# Fitting a nanobody to a RelE/ParE family toxin

The surface this nanobody covers takes in the target's N-terminal tail, an early helix, several strands and the C-terminal helix. The target is a type II toxin-antitoxin system RelE/ParE family toxin from Pseudomonadota. All structures and binding effects here come from computation, and none has been measured.

Target: MDLPKTLQSRYISLTLRMKTDGANLGEPHTQPLGGGLFELRLKGAEGIARVFYCTLVGRRIVMLHSFIKKSQKTPPKERRIAETRMKEVKNEH

Starting nanobody: EVQLVESGGGLVQPGGSLRLSCAASGRTFSRSDMAWFRQAPGQEREFVAGITWTGVIKLYADSVRGRFTNSRDNSKNTLYLQMNSLRAEDTAVYYCAATRELILFGFNNPSVFDYWGQGTLVTVSS

The two are predicted to dock like this:
Amino acid sequence: MDLPKTLQSRYISLTLRMKTDGANLGEPHTQPLGGGLFELRLKGAEGIARVFYCTLVGRRIVMLHSFIKKSQKTPPKERRIAETRMKEVKNEH
Amino acid sequence: EVQLVESGGGLVQPGGSLRLSCAASGRTFSRSDMAWFRQAPGQEREFVAGITWTGVIKLYADSVRGRFTNSRDNSKNTLYLQMNSLRAEDTAVYYCAATRELILFGFNNPSVFDYWGQGTLVTVSS
Repeated sequence: MDLPKTLQSRYISLTLRMKTDGANLGEPHTQPLGGGLFELRLKGAEGIARVFYCTLVGRRIVMLHSFIKKSQKTPPKERRIAETRMKEVKNEH
Repeated sequence: EVQLVESGGGLVQPGGSLRLSCAASGRTFSRSDMAWFRQAPGQEREFVAGITWTGVIKLYADSVRGRFTNSRDNSKNTLYLQMNSLRAEDTAVYYCAATRELILFGFNNPSVFDYWGQGTLVTVSS
């Protein structure tokens, strides 16, 4: 996913904080979704993007799935995609 | 140990296109966030494009947004940079870079990357 310019700036800033402060920055930026899945929210002039991620051994963060949010709720299909990819990534370890 | 080798550089006219490749070796490189940087003579190394381990997030410098596209093929351990609508100011040595850790932060900061290739020269000249 090519991030729009403002959302890209937010992504860079927030992921820098995640390295410094840990993978779960807390609301409004990140939240755990259960089962080891997390959500990163990007808000900017272009709208809202959501990035699903998980953590691996050694404090590694893996970006699993992203989409542009048009509604308040995460569609179940987007979460299912992220959960499937998380299982694949964790099984390779 | 991860080794990065760039290829595909060369001489091209303004408005032309080139595709750069970065071949990575080593088992851990498929778990690395990667980026392209470039350096013109007398200039500091400049961020061009970045891509997450899974390819889910792609980032671009403003100067190349809309003209360059990065991508990766983890089955071939290769990072690509498709450069279109090339301009004289795109002339530089292009470097591939990778992190040891899967953390996308400060992509525009070369100090966050642990591995670097030797570079491939791109010259855009009429």

Numbering runs sequentially along each chain, without an antibody scheme. Mutations are always in the binder, and the residues they contact are the target's. Each step modifies the reference, the best design so far, and is compared with it.

## The strands and the CDR3 contacts

Q: Binder Val56 packs against Leu64, His65 and Ser66, while Asn108 grazes Ile12. What does V56S+N108V do?

A: Predicted binding improves, and this becomes the reference. Ser56 keeps a backbone hydrogen bond to Met1 and adds one to Ser66, while Val108 still only grazes Ile12. Elsewhere, binder Trp53 gains a hydrogen bond to the Met63 backbone, and binder Arg31 a salt bridge to Glu88. A small residue at 56 may let CDR2 settle closer, though neither mutation is tested alone.

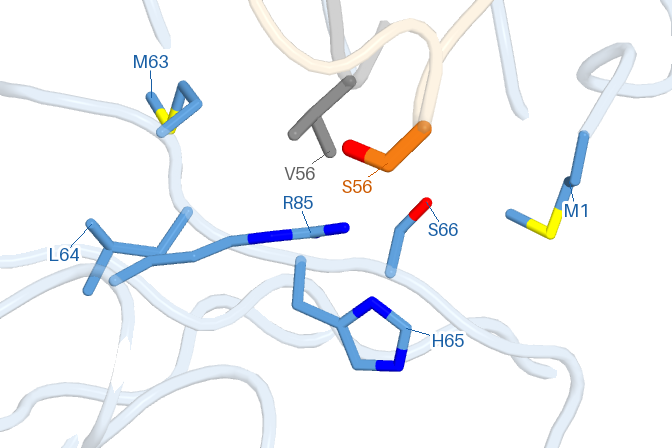
V56S near target Met1, His65 and Ser66, with the old side chain gray, the new one orange and target residues blue. In every panel, a dashed line is a polar contact in that particular model; a bond that most other predictions lack is treated as absent in the text.

Q: Gly55 brushes Met1, and Ile103 rests on Arg60. How does G55V+I103M fare?

A: It is inferior by the score. Val55 makes a backbone bond with Met1, but Met103 finds no steady partner, and the bonds just gained by binder Trp53 and Arg31 disappear. Replacing a flexible glycine may distort CDR2.

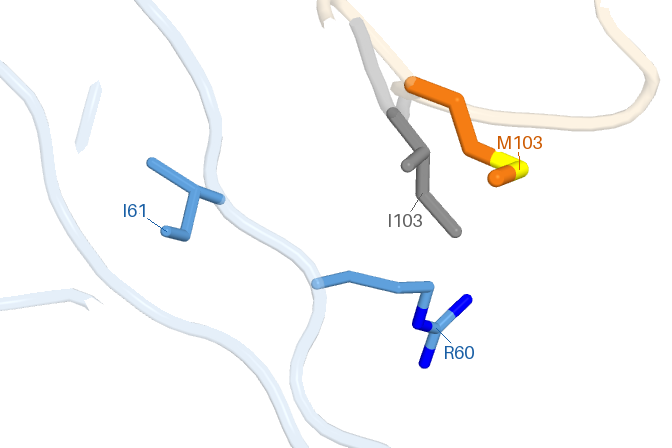
I103M beside target Arg60 and Ile61.

Q: Glu101 forms a salt bridge with Arg60, and Phe105 packs against Lys19 and Ile61. What follows from E101A+F105L?

A: The modelled interaction gets weaker. Ala101 has no lasting contact, and Leu105 keeps only Lys19. Giving up both a charge pair and some nonpolar packing is the likely cost.

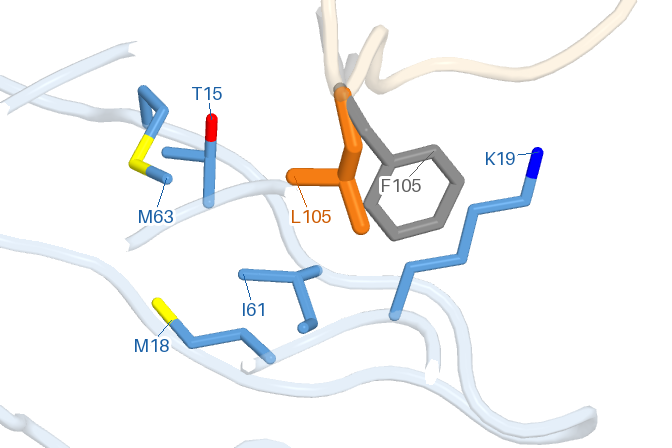
F105L near target Lys19 and Ile61.

Q: Thr54 touches Arg85, Ser56 bonds to Met1 and Ser66, Ile57 packs against Leu3, Tyr11, Val51 and Ser66, and Phe105 meets Lys19 and Ile61. What about T54S+S56V+I57L+F105Q?

A: Predicted binding is reduced. Val56 retains both bonds, but Ser54 leaves Arg85, Leu57 leaves Ser66, and Gln105 only skims Thr15. These losses seem to outweigh new packing by binder Leu104.

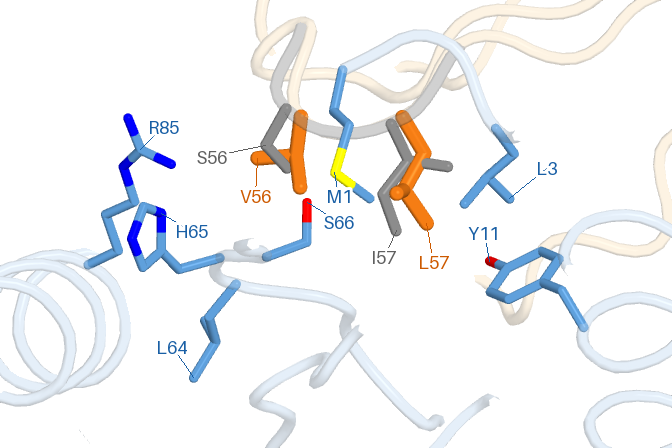
I57L and S56V among target Leu3, Tyr11, His65 and Ser66.

Q: Trp53 covers Val62 and Val89 and bonds to the Met63 backbone, while Ser56 bonds to Met1 and Ser66. How does W53K+S56Q compare?

A: It is far inferior by the score. Lys53 forms a salt bridge with Glu92, and Gln56 adds hydrogen bonds to His65 and Arg85. These polar contacts, which compete with water, probably cannot replace a ring covering two valines.

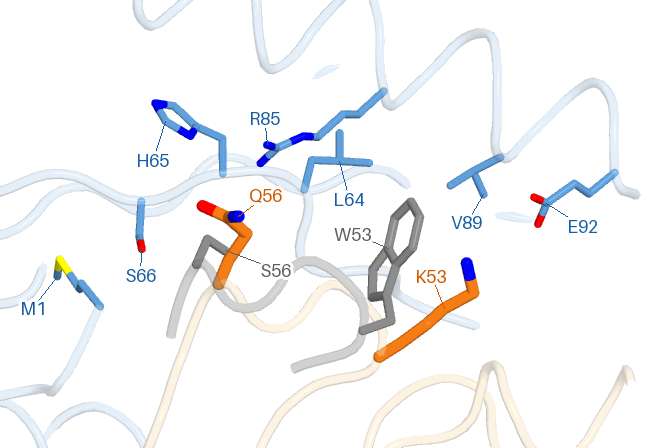
S56Q and W53K with target His65, Arg85, Val89 and Glu92.

## The early helix and the C-terminal side

Q: Ile57 sits among Leu3, Tyr11, Val51 and Ser66, and Leu59 lies on Gln8 and Tyr11. What does I57P+L59Y bring?

A: A weaker modelled interaction. Tyr59 adds Leu3 packing and a hydrogen bond to Tyr11, but Pro57 retains only Leu3. Binder Ser56 also loses its backbone-to-backbone pairing with Met1, though another bond forms there, suggesting that proline disturbs the local backbone.

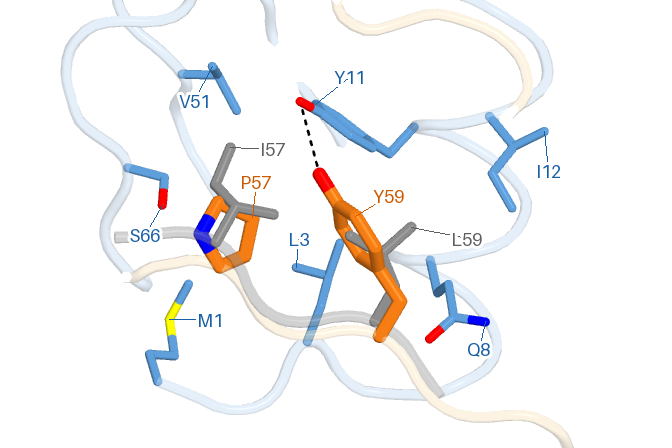
I57P and L59Y near target Leu3, Gln8 and Tyr11.

Q: Thr54 leans on Arg85, and Leu102 on Val62 and Val89. Does T54A+L102M change anything?

A: Predicted binding drops. Both new residues keep the same partners, so their own contacts do not explain it. The cost may be indirect, as binder Trp53 loses its Met63 bond and binder Arg31 its Glu88 bridge.

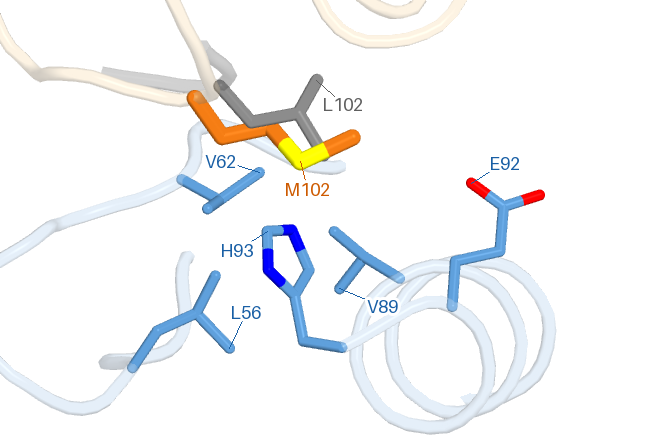
L102M near target Val62 and Val89.

Q: Ile57 has its four partners, Leu104 grazes Tyr11 and Ile61, Phe105 packs against Lys19 and Ile61, and Val112 has no steady contact. What happens with I57L+L104Y+F105I+V112E?

A: The design is superior by the score, and all four mutations enter the reference. Tyr104 packs against Thr15, Lys19, Ile61 and Met63 and hydrogen-bonds to Thr15, while Glu112 forms a salt bridge with Lys19. Ile105 has no steady contact, and Leu57 trades Val51 and Ser66 for Met1. CDR3 plausibly finds a better seat, but the credit cannot be divided.

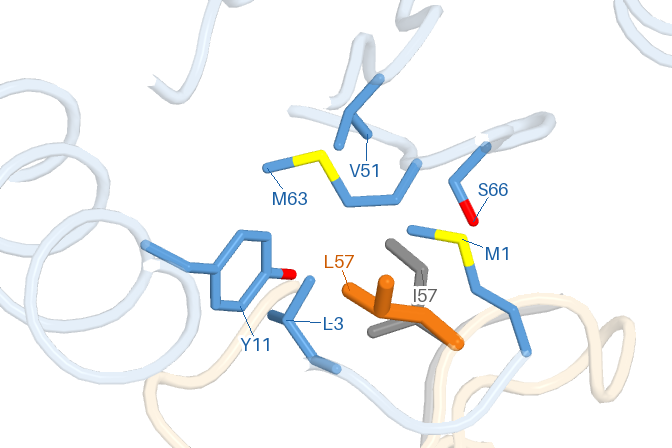
I57L among target Met1, Leu3, Tyr11 and Val51.

Q: Leu59 now touches Gln8, Tyr11 and Ile12, and Phe107 lies against Tyr11. What is the effect of L59R+F107N?

A: The modelled interaction weakens. Arg59 loses Ile12, and Asn107 leaves Tyr11 and merely brushes Lys19. This helix face appears to prefer nonpolar cover.

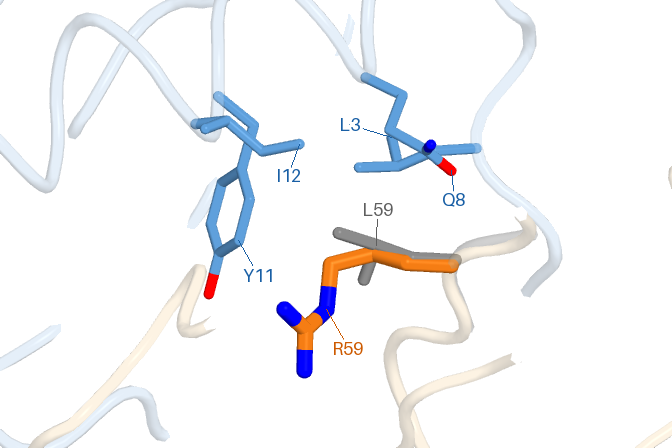
L59R beside target Gln8, Tyr11 and Ile12.

## Around the N-terminal tail

Q: Ser56 bonds to Met1 and Ser66, while Lys58 pairs its backbone with Met1 and Leu3 and packs against Met1 and Asp2. How does S56Y+K58W do?

A: Predicted binding is sharply reduced. Tyr56 packs against His65 and Arg85 but loses the Ser66 bond, Trp58 loses the Leu3 bond, and binder Trp53 loses its Met63 bond. Two bulky rings probably push CDR2 out of register.

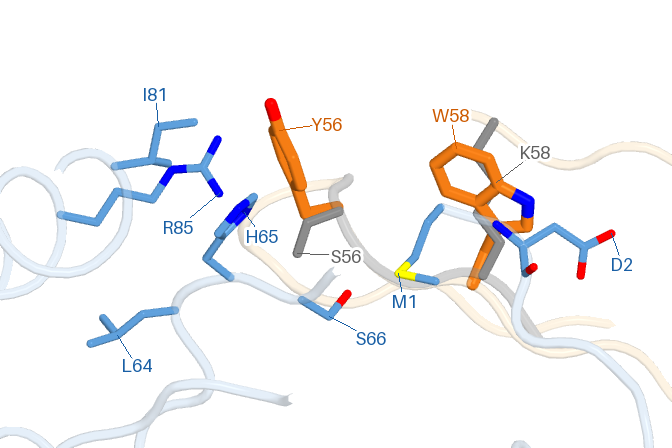
S56Y and K58W near target Met1, Asp2, His65 and Arg85.

Q: Leu57 contacts Met1, Leu3 and Tyr11, and Leu59 contacts Gln8, Tyr11 and Ile12. Where does L57I+L59N land?

A: It is inferior by the score. Ile57 trades Met1 for Val51 and Ser66, while Asn59 holds only Gln8. Uncovering Tyr11 and Ile12 is the likelier cause.

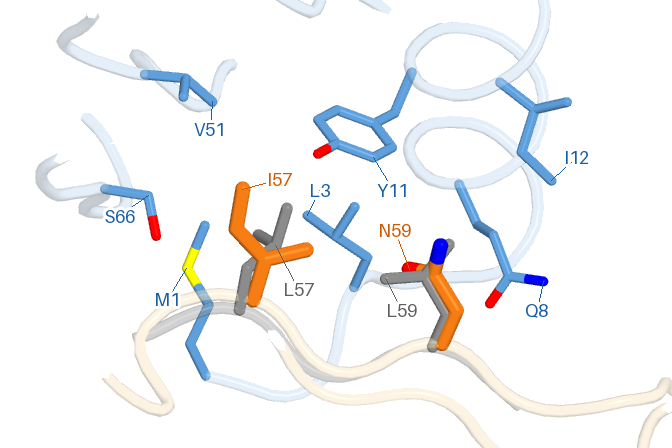
L57I and L59N with target Gln8, Tyr11, Ile12 and Val51.

Q: Leu57 and Phe107 both pack against Tyr11, and Leu57 also meets Met1 and Leu3. What comes of L57G+F107W?

A: The modelled interaction gets much weaker. Gly57 only brushes Met1, Trp107 hardly reaches Tyr11, and binder Tyr104 loses its Thr15 bond. Removing the side chain at 57 probably leaves a gap in a hydrophobic cluster.

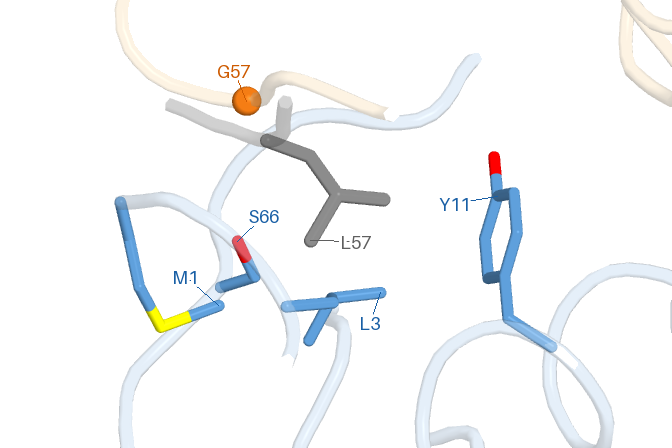
L57G near target Met1, Leu3 and Tyr11.

## The hydrophobic patches

Q: Lys58 lines Met1, Asp2 and Leu3, and Leu102 covers Leu56, Val62, Val89 and His93. Tyr104 contacts Thr15, Lys19, Ile61 and Met63, and Gly106 grazes Ile12. What does K58Y+L102G+Y104N+G106N do?

A: Predicted binding falls steeply. Tyr58 preserves the tail contacts and Asn106 packs against Ile12, but Gly102 only skims Val62. Asn104 bonds to Tyr11 and the Ile61 backbone, yet packs only against Met63. Lost bulk at 102 and 104 likely dominates.

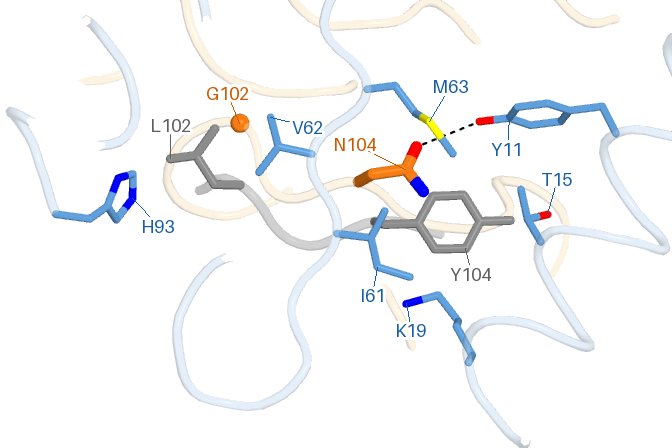
Y104N and L102G with target Tyr11, Ile61, Val62 and Met63.

Q: Thr54 touches Arg85, Leu57 meets Met1, Leu3 and Tyr11, Leu102 covers Leu56, Val62, Val89 and His93, and Phe107 rests on Tyr11. What about T54P+L57M+L102Y+F107W?

A: By the score, it is inferior. Pro54 keeps Arg85 and Met57 adds Val51 and Ser66, but Tyr102 retains only Val62 and Trp107 leaves Tyr11. Binder Trp53 and Tyr104 also lose their hydrogen bonds. The larger rings may fit poorly.

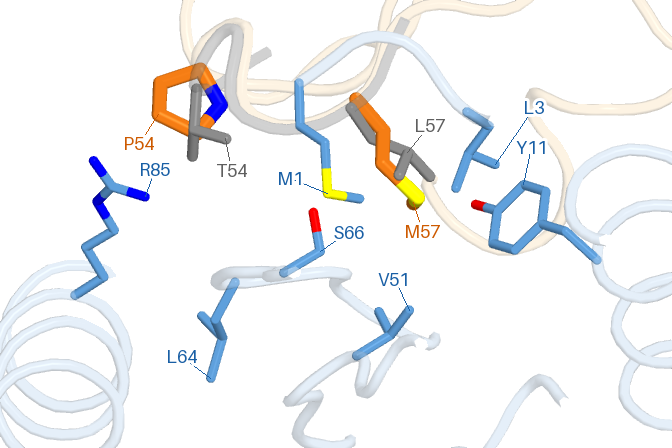
L57M and T54P near target Leu3, Tyr11, Val51 and Arg85.

Q: Trp53 covers Val62 and Val89 and bonds to Met63, while Leu59 lies on Gln8, Tyr11 and Ile12. How does W53F+L59S turn out?

A: The modelled interaction is far weaker. Phe53 still covers both valines but lacks the ring NH needed to donate a hydrogen bond, and Ser59 reaches only Gln8. Both losses may contribute.

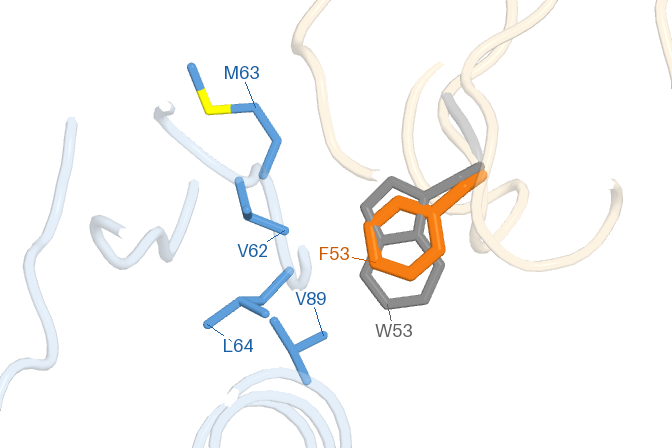
W53F beside target Val62, Met63 and Val89.

Q: Leu57 touches Met1, Leu3 and Tyr11, while Tyr104 bonds to Thr15 and packs against Thr15, Lys19, Ile61 and Met63. What results from L57I+Y104L?

A: Predicted binding is improved, and both mutations are kept. Ile57 gives up Met1 and regains Val51 and Ser66. Leu104 keeps all four packing partners, so the Thr15 hydrogen bond looks dispensable. Binder Glu101 also no longer lies near the like-charged Glu92, which may help.

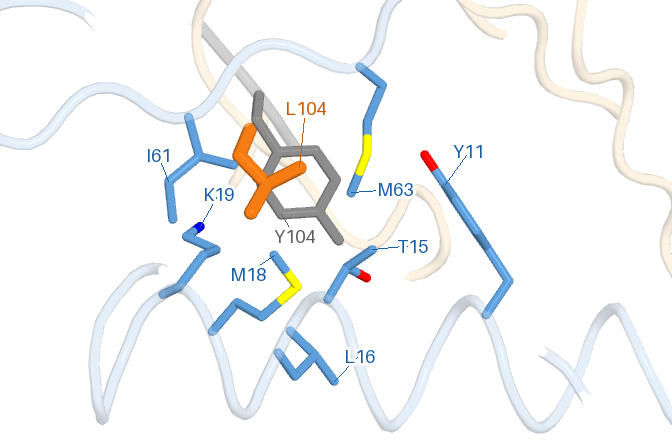
Y104L among target Thr15, Lys19, Ile61 and Met63.

## The whole interface

This last reference is the best design overall, far superior to the start by the score, and its interface is predicted with confidence. With 57 and 104 back at their starting residues, it carries V56S+F105I+N108V+V112E.

Final nanobody: EVQLVESGGGLVQPGGSLRLSCAASGRTFSRSDMAWFRQAPGQEREFVAGITWTGSIKLYADSVRGRFTNSRDNSKNTLYLQMNSLRAEDTAVYYCAATRELILIGFVNPSEFDYWGQGTLVTVSS

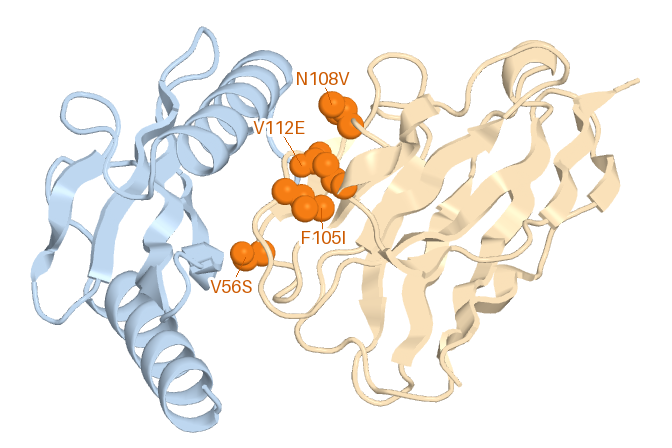
The final complex, with the target pale blue, the binder pale orange and side chains that differ from the start as orange spheres.

Because mutations come in groups, preferences at single positions are inferences. In CDR2, the predictions favor Trp53 to cover target Val62 and Val89 and bond to the Met63 backbone. They also favor a small Ser56 and intact backbone pairing of binder 56 and 58 with the target's tail. Aliphatic side chains suit 57 and 59, with Ile57 reaching target Leu3, Tyr11 and Val51, and Leu59 covering Gln8, Tyr11 and Ile12.

In CDR3, they favor Leu102 on target Val62 and Val89, Leu104 against Ile61 and Met63, and Phe107 on Tyr11. An acidic residue at 112 complements target Lys19, much as binder Asp62 complements Lys5.

The predictions argue against bulk at binder 56, glycine or proline at 57, and polar residues at 59. Above all, they discourage trading hydrophobic packing for extra hydrogen bonds or salt bridges.